Antibody Fv variants against Mini-ribonuclease 3

The target was Mini-ribonuclease 3: MDCIFEISQKLTEEEALKLPPLSLAFIGDSVQSLYERSLVTIGSSDPTGKLHTLVTEKVKAVSQADKVKGLIELMTESEQDLFRRARNAKIHTSAKHAEIGEYRYASGFEAVIGFLYLTGQTKRLKQFLS

The starting Fv, numbered sequentially along each chain, was: VH: QVQLVQSGAEVKKPGSSVKVSCKASGGTFKRYYISWVRQAPGQGLEYLGEVRIDVGTANYNKKFKGRVTITADKSTSTAYMELSSLRSEDTAVYYCARSDFKNVYNDEYFLYWGQGTMVTVSS VL: DVVMTQSPLSLPVTLGQPASISCRSSQSLLDGFGETWLNWFQQRPGQSPRRLIYKASNRASGVPDRFSGSGSGTDFTLKISRVEAEDVGVYYCMQSISITYTFGQGTKLEIK

Computed backbone of the complex, before any changes:
Amino acid sequence: MDCIFEISQKLTEEEALKLPPLSLAFIGDSVQSLYERSLVTIGSSDPTGKLHTLVTEKVKAVSQADKVKGLIELMTESEQDLFRRARNAKIHTSAKHAEIGEYRYASGFEAVIGFLYLTGQTKRLKQFLS
Amino acid sequence: QVQLVQSGAEVKKPGSSVKVSCKASGGTFKRYYISWVRQAPGQGLEYLGEVRIDVGTANYNKKFKGRVTITADKSTSTAYMELSSLRSEDTAVYYCARSDFKNVYNDEYFLYWGQGTMVTVSS
Amino acid sequence: DVVMTQSPLSLPVTLGQPASISCRSSQSLLDGFGETWLNWFQQRPGQSPRRLIYKASNRASGVPDRFSGSGSGTDFTLKISRVEAEDVGVYYCMQSISITYTFGQGTKLEIK
């Protein structure tokens, strides 16, 4: 995705996998949000674009589990292990209204996104985000 | 035929350290974790942390932060748990247990267990 | 940490009769994919723990079909349809949804 800023120094996969899983999820959350907000902004001519973005994000959060299930089959063994480690990591702040399980799979997916971003795997990153 | 064989019993003084080994053998599956679980006399089970044998990445129970170090030697398929600044409350049987990561739907937690290592901390 | 609470803590049972052990978690063990990460272990006297049930209701390899697990969310049950002498021991539930994995207190099953 040409609108995502590439870092000038990328990590090897080995280096990235040594980072804490939730640190990778921290990066992946930002990458995913930037991508999704960019798509909504580019595709919207509606003055209520911010409201549509918020509604879309809520709906996408519910439907994202089905998408992530499909993407798991495309993950390498290392990516699945990272997903597992991030999913199982202790969450410091949990939303009261959402199922804790939804936060856990989101953390797993975001960690993989962060991993792909920091290792410069742009084609694979676009595949996981689209 | 996976087997987990642990090092022998240890008697230690308060303030010292202990290092327990767990050697995994058998089977062909390589993507697994060795977890450490202890059981004080007459008490239940308590998780300490884990290590992925093939990569060496470790996770720890925050309760033991700064006192426990878990490492792996991939070439011998051996995990090590070192507990420092020992107290009498650390007297327990220390077990290793293996979890297999097959995929996120079929992860198998603590499916094989070592025989346990008694660590006694007394003055 | 997720707190796991078992009841009863002591369970005397007559041979051939059913037994039932409850486990309750302080948080849901259901993940976002519909899997429930509750495990049951058996520790016979003088032995290491042995896995009985995984993902709430699946029997581990080599576990007799008289053992069954059920429940979802936060409330779980281990049942033994007909208790045999070799079933004596302590039974633990364990959550594997969160990395600091936690066990219940244990239920000691004895033949009366």

All structures and effects on binding were computed by a model, not measured.

The first variant had aspartate in place of heavy Arg52, glutamate in place of heavy Tyr109, leucine in place of light Ile97 and glutamine in place of light Ser98. On the target, the arginine had paired with Asp81, the tyrosine had hydrogen-bonded to Arg87 and Asn88, the isoleucine had rested on Arg104, and the serine had made only glancing contact. With these substitutions installed, the Fv was predicted to be a far inferior binder, and the start remained the baseline. No reliable complex emerged, though an acid facing target Asp81 may have been repelled.

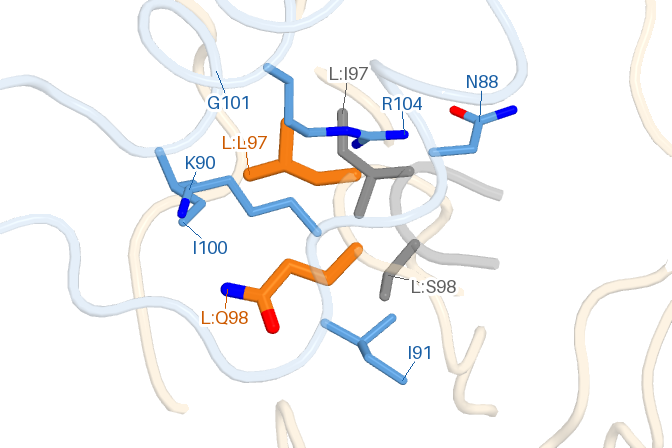
Light Gln98 and Leu97 (orange) over the old side chains (gray), with target residues including Lys90 and Arg104 in blue. Throughout, dashed lines are the polar contacts of just the one model drawn; the discussion ignores those that don't recur across predictions.

The next variant put histidine in place of light Ile97 and glutamine in place of light Ser98, both beside target Arg104. The pair was predicted to improve binding, and this variant became the baseline. The histidine lay against target Arg104 without the earlier backbone hydrogen bond, while the glutamine reached target Lys90 and hydrogen-bonded to Arg104. The longer polar side chain may have helped, but neither substitution was tested alone.

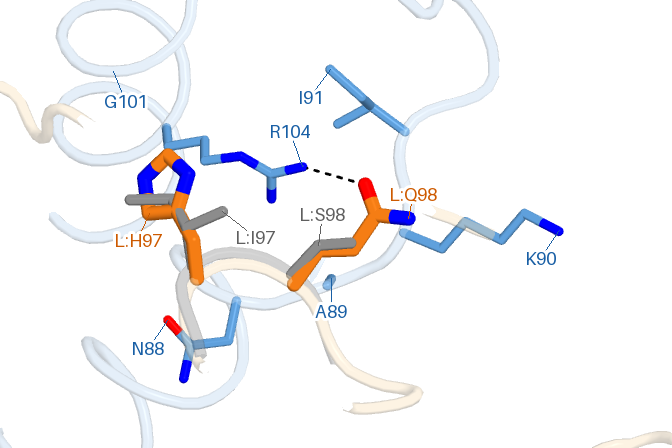
Light Gln98 and His97 with target Asn88, Lys90 and Arg104.

Asparagine in place of heavy Arg31 came with tyrosine in place of heavy Val104, aspartate in place of heavy Tyr109 and leucine in place of light His97. On the target, the arginine had paired with Glu77, the valine had nestled against Ile72, Gln80 and Phe83, the tyrosine had bonded to Asn88, and the histidine had touched Arg104. Per the model, the set probably impaired recognition of the target. Heavy Tyr104 kept only target Ile72 and lost the backbone hydrogen bonds to Gln80 and Arg87, suggesting that the ring was too bulky. The Glu77 salt bridge and the heavy chain's bond to Asn88 also went.

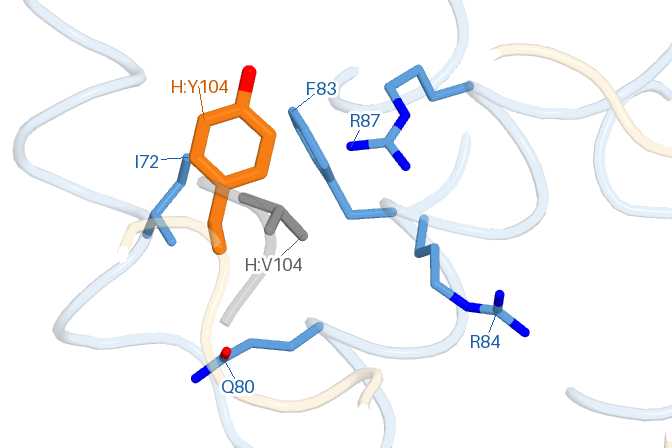
Tyrosine in place of heavy Val104, with target Ile72, Gln80 and Phe83.

Another variant had tyrosine in place of heavy Asn103, aspartate in place of heavy Tyr105 and lysine in place of light Gln98. The old residues had, respectively, grazed target Gln80 and Arg84, covered Ile72, and engaged Lys90 and Arg104. This variant was expected to bind much worse, and the model could not place it with confidence. A lysine between target Lys90 and Arg104 may have crowded like charges together.

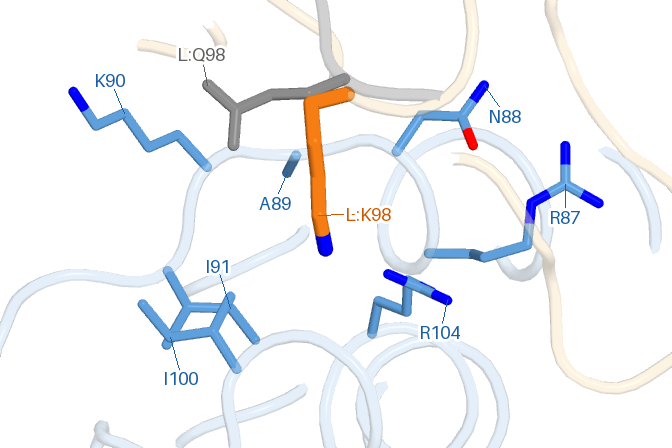
Lysine in place of light Gln98, with target Lys90 and Arg104.

Valine in place of heavy Phe101 was combined with methionine in place of light Gln27, glutamine in place of light Ser28 and phenylalanine in place of light Leu30. Heavy Phe101 had lain on target Arg84, and light Gln27 had contacted target Ile100 and hydrogen-bonded to Arg104; the others were peripheral. Predicted binding got worse. The valine still met target Arg84, but the methionine gave up the Ile100 contact and could not replace the amide's hydrogen bond, a plausible part of the cost.

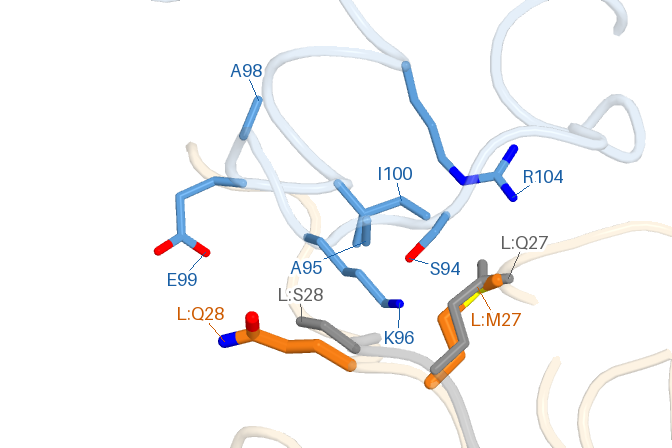
Light Gln28 and Met27 with target Ala98, Ile100 and Arg104.

Next came tyrosine in place of heavy Phe101, histidine in place of light Asp31 and threonine in place of light Gln98. On the target, the phenylalanine had touched Arg84, the aspartate had skimmed Arg87 and Gly101, and the glutamine had engaged Lys90 and Arg104. With these installed, the Fv was modelled as a far inferior binder. Its placement was too uncertain to reveal why.

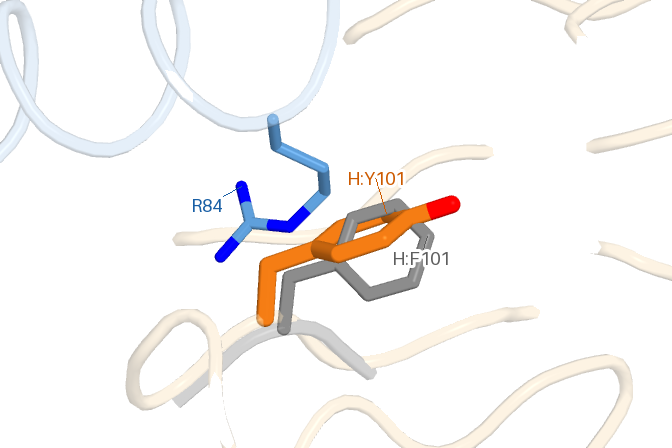
Tyrosine in place of heavy Phe101, with target Arg84.

One variant carried phenylalanine in place of heavy Arg31, asparagine in place of heavy Arg52, tyrosine in place of heavy Val104 and serine in place of light Gln98. The arginines had paired with target Glu77 and Asp81, the valine had sat against Ile72, Gln80 and Phe83, and the glutamine had bonded to Arg104. In the prediction, the combination probably impaired binding. Those salt bridges disappeared, although the phenylalanine lay against the same acids, and the serine hardly reached the target. Heavy Tyr104 again kept only target Ile72, consistent with a poor fit.

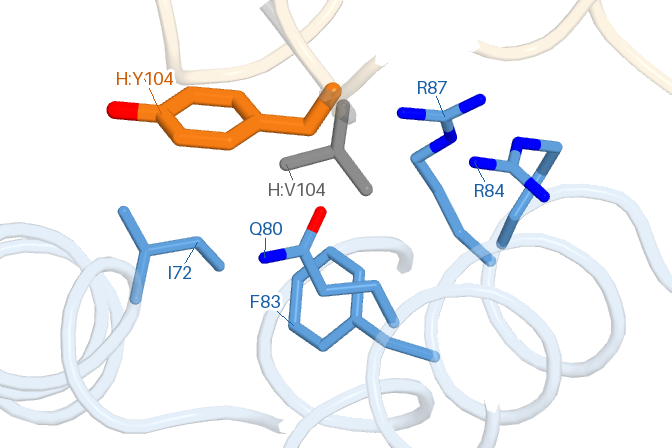
Tyrosine in place of heavy Val104, with target Ile72, Phe83 and Arg87.

Methionine in place of heavy Val104 was tried with glutamate in place of light His97 and aspartate in place of light Gln98. The valine had occupied the patch around target Phe83, and both light residues had touched target Arg104. Per the model, this probably impaired recognition severely, and no dependable complex formed. Acids near target Arg104 might have looked complementary, but charge was evidently not enough in this combination.

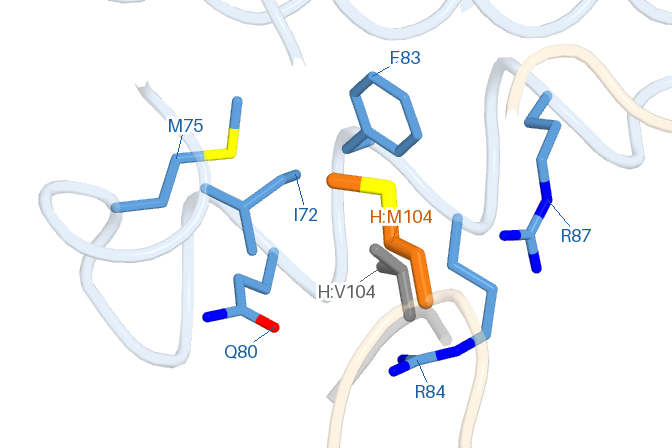
Methionine in place of heavy Val104, laid onto the earlier design's pose, with target Ile72, Met75 and Phe83.

Tryptophan in place of heavy Phe101 accompanied alanine in place of light Ser28 and tyrosine in place of light Phe33. Heavy Phe101 had touched target Arg84, light Ser28 had been marginal, and light Phe33 had covered target Val68, Lys69 and Phe83. The variant probably bound much worse, according to the model, which settled on no clear arrangement. A larger ring, or a hydroxyl on a mostly nonpolar patch, could have been responsible.

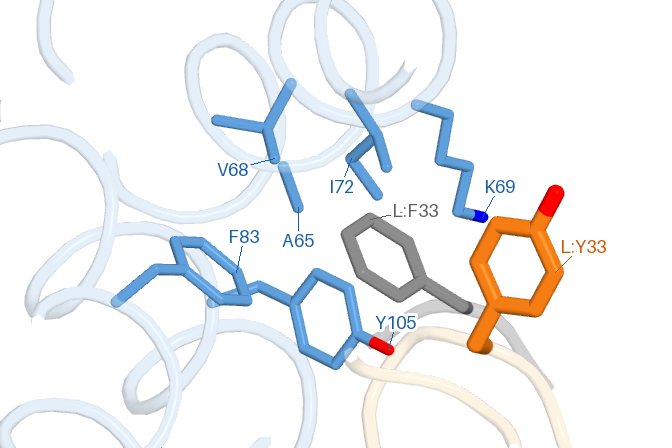
Tyrosine in place of light Phe33, with target Val68, Lys69 and Phe83.

Phenylalanine in place of heavy Tyr105 was joined on the light chain by leucine in place of Phe33, lysine in place of Ser96 and leucine in place of Ile99. The old rings had covered target Ile72 and the neighbouring Val68, Lys69 and Phe83, while the serine had brushed target Asn88 and the isoleucine had bonded to its backbone. Here, computed binding got much worse. There was no trustworthy structure to explain it, though lysine may have suited this basic stretch of the target poorly.

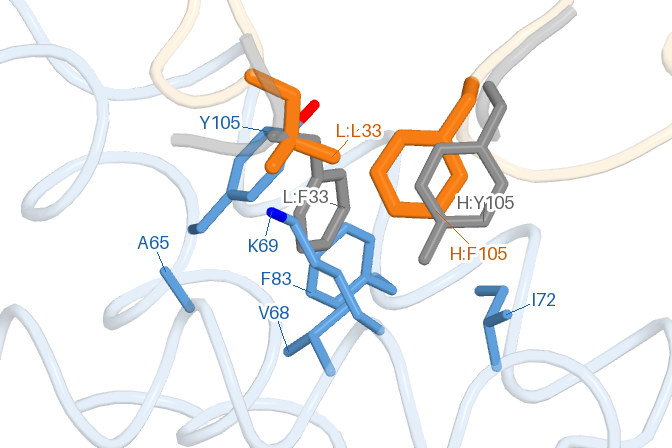
Light Leu33 and heavy Phe105 with target Lys69, Ile72 and Phe83.

A heavy-chain variant had glutamine in place of Phe101, which had lain on target Arg84, and histidine in place of Val104, which had met target Ile72, Gln80 and Phe83. With both installed, the Fv was predicted to be a far inferior binder and could not be positioned reliably. Polar groups were plausibly poor replacements for these nonpolar contacts.

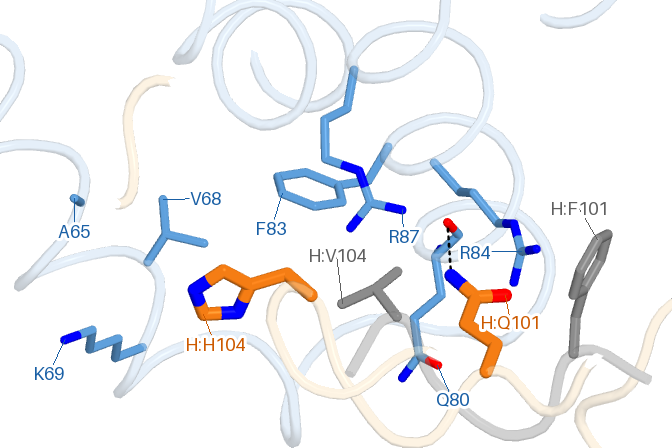
Heavy His104 and Gln101 with target Gln80, Phe83 and Arg84.

Aspartate in place of heavy Tyr33 came with histidine in place of heavy Arg52 and isoleucine in place of light His97. Both heavy residues had engaged target Asp81, and light His97 had touched target Arg104. This variant was predicted to bind the target better, and it became the baseline. Heavy Asp33 formed a salt bridge with target Arg84, and heavy His52 lay on target Arg85. Light Ile97 met target Ile100 and regained its backbone bond to Arg104, which now paired with light Asp31 and lost contact with light Gln98. A less positive heavy-chain surface may have suited the target's arginines, although no substitution was isolated.

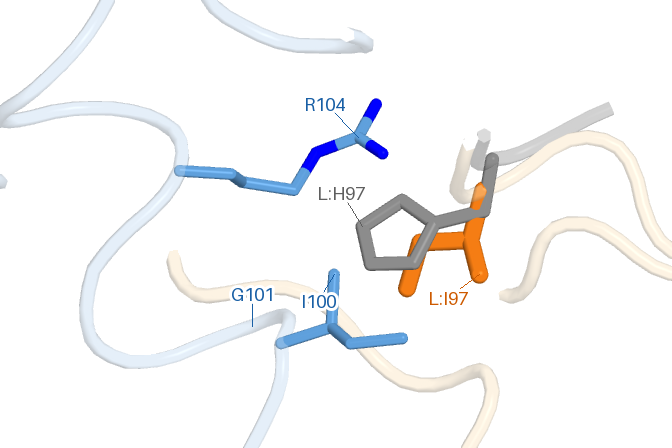
Isoleucine in place of light His97, with target Ile100, Gly101 and Arg104.

Tyrosine in place of heavy Arg31 was combined with isoleucine in place of light Gly32, leucine in place of light Phe33 and proline in place of light Thr100. On the target, the arginine had engaged Glu77, Ser78 and Asp81, the glycine had bonded to the Gly101 backbone, and the phenylalanine had covered Lys69, Ile72 and Tyr105; the threonine had no lasting contact. Per the model, the set probably enhanced recognition, and it became the baseline. Light Ile32 kept the backbone bond while reaching target Glu102 and Tyr105, and light Leu33 met target Ala65, Lys69 and Tyr105. Heavy Tyr31 covered the arginine's former partners, and the proline stayed clear of the target. The added nonpolar packing may have contributed.

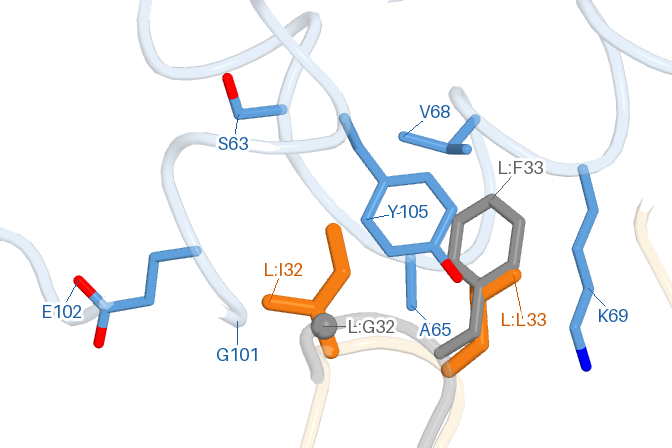
Light Leu33 and Ile32 with target Ala65, Lys69, Glu102 and Tyr105.

The following variant had leucine in place of heavy His52, which had lain on target Arg85, and serine in place of light Gln98, which had touched target Lys90 and Ile100 and bonded to Tyr103. It was expected to bind much worse. The leucine kept target Arg85, but the serine met only Ile91, and heavy Val104 lost its backbone bonds to target Gln80 and Arg87. Serine was probably too short to stand in for glutamine, though either substitution could have unsettled the interface.

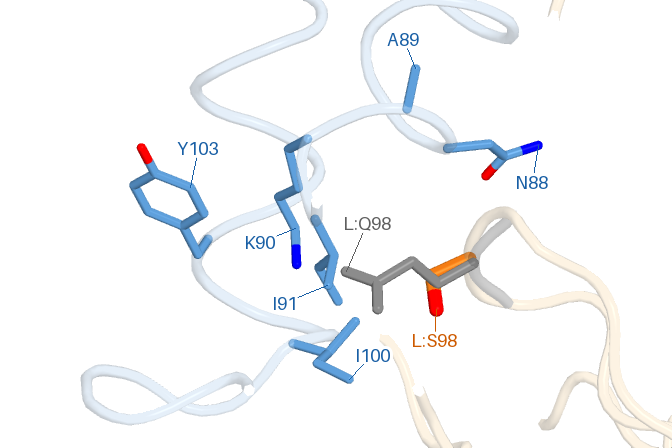
Serine in place of light Gln98, with target Lys90, Ile91 and Tyr103.

A light-chain variant had leucine in place of Asp31, glutamate in place of Ser96, and asparagine in place of both Ile99 and Tyr101. The aspartate had paired with target Arg104 and bonded to target Tyr105; the serine had brushed target Asn88, and the others had hydrogen-bonded to it. Predicted binding got much worse, with no convincing complex. Removing the aspartate and tyrosine side chains, both polar partners of the target, was a possible cause.

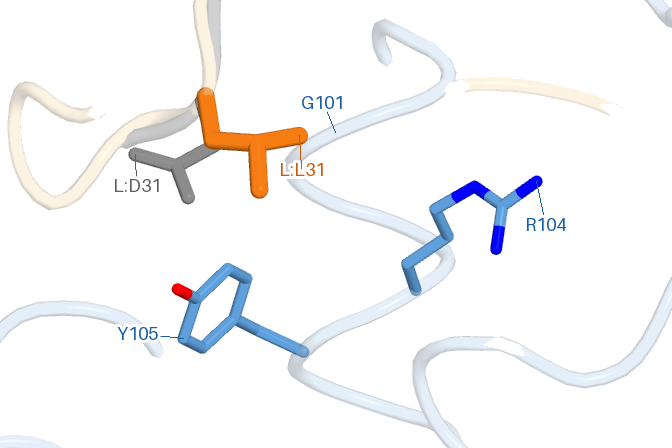
Leucine in place of light Asp31, with target Gly101, Arg104 and Tyr105.

Glycine in place of heavy Tyr105 came with alanine in place of light Ser28 and valine in place of light Ile99. The old residues had, respectively, covered target Ile72, grazed Glu99 and bonded to the Asn88 backbone. With these installed, the Fv was predicted to be a roughly equivalent binder, and the baseline was kept. The valine preserved the backbone bond, while the glycine made no lasting contact and heavy Val104 lost its bond to target Arg87. The tyrosine ring therefore seemed dispensable in this setting.

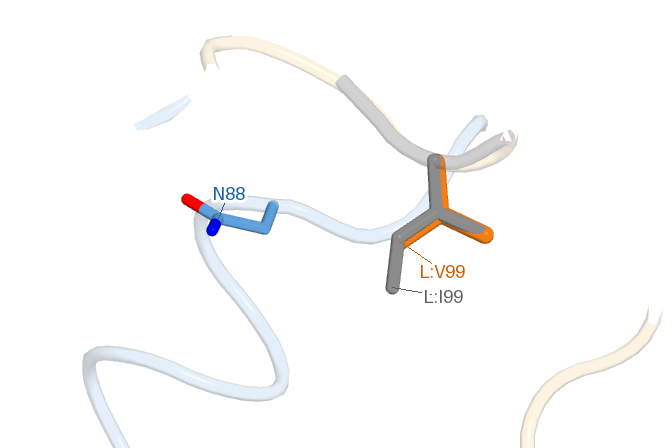
Valine in place of light Ile99, with target Asn88.

Isoleucine in place of heavy Val55 was tried with threonine in place of heavy Val104, phenylalanine in place of heavy Tyr109 and threonine in place of light Asp31. In that order, the old residues had skimmed target Leu17, Lys18 and Arg85, filled the Phe83 patch, bonded to Arg87 and Asn88, and paired with Arg104. In the prediction, the set probably impaired binding greatly. Heavy Ile55 met target Leu17 and Lys18, and heavy Thr104 kept most of the valine's contacts. However, heavy Phe109 lacked the hydroxyl's bonds, light Thr31 lost the salt bridge, and light Gln98 let go of target Tyr103. Those polar losses likely outweighed the added packing.

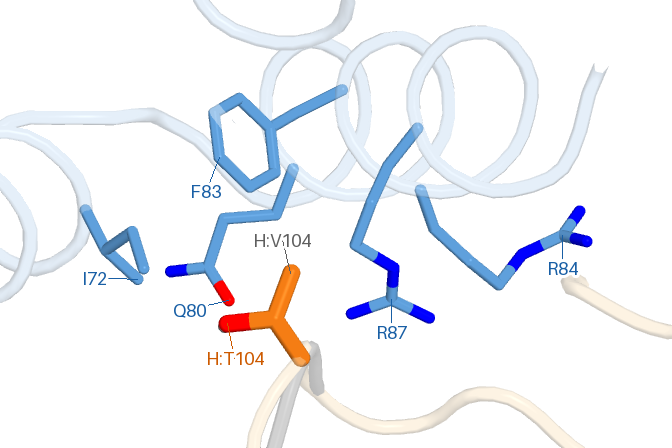
Threonine in place of heavy Val104, with target Ile72, Gln80 and Phe83.

The best design differed from the start by heavy Tyr31, Asp33 and His52 and light Ile32, Leu33, Gln98 and Pro100. Its interface was modelled with confidence, and it was predicted to bind far better than the start: VH: QVQLVQSGAEVKKPGSSVKVSCKASGGTFKYYDISWVRQAPGQGLEYLGEVHIDVGTANYNKKFKGRVTITADKSTSTAYMELSSLRSEDTAVYYCARSDFKNVYNDEYFLYWGQGTMVTVSS VL: DVVMTQSPLSLPVTLGQPASISCRSSQSLLDILGETWLNWFQQRPGQSPRRLIYKASNRASGVPDRFSGSGSGTDFTLKISRVEAEDVGVYYCMQSIQIPYTFGQGTKLEIK

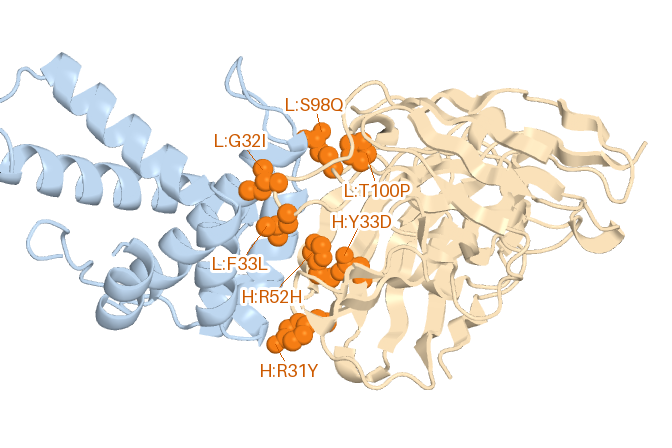
The final complex, with the target pale blue, the binder pale orange and side chains that differ from the start as orange spheres.

On the heavy chain, the predictions favored a compact nonpolar Val104 against target Ile72 and Phe83, Phe101 and Asp33 at target Arg84, and Asp107 and the Tyr109 hydroxyl at target Arg87. Heavy Tyr31 and His52 offered rings to the target helix spanning Glu77 to Arg85. On the light chain, the predictions favored acidic Asp31 and nonpolar Ile97 at target Arg104, aliphatic Ile32 and Leu33 around target Tyr105, the long neutral amides of Gln27 and Gln98 near target Ile100, and hydrogen bonds from Tyr101 and the Ile99 backbone to target Asn88.

Because substitutions came in groups, these preferences were inferences. With that caution, the predictions argued against bulky or polar residues at heavy 104, replacing heavy Phe101, short or charged residues at light 98, and removing the heavy Tyr109 hydroxyl or the light Asp31 charge.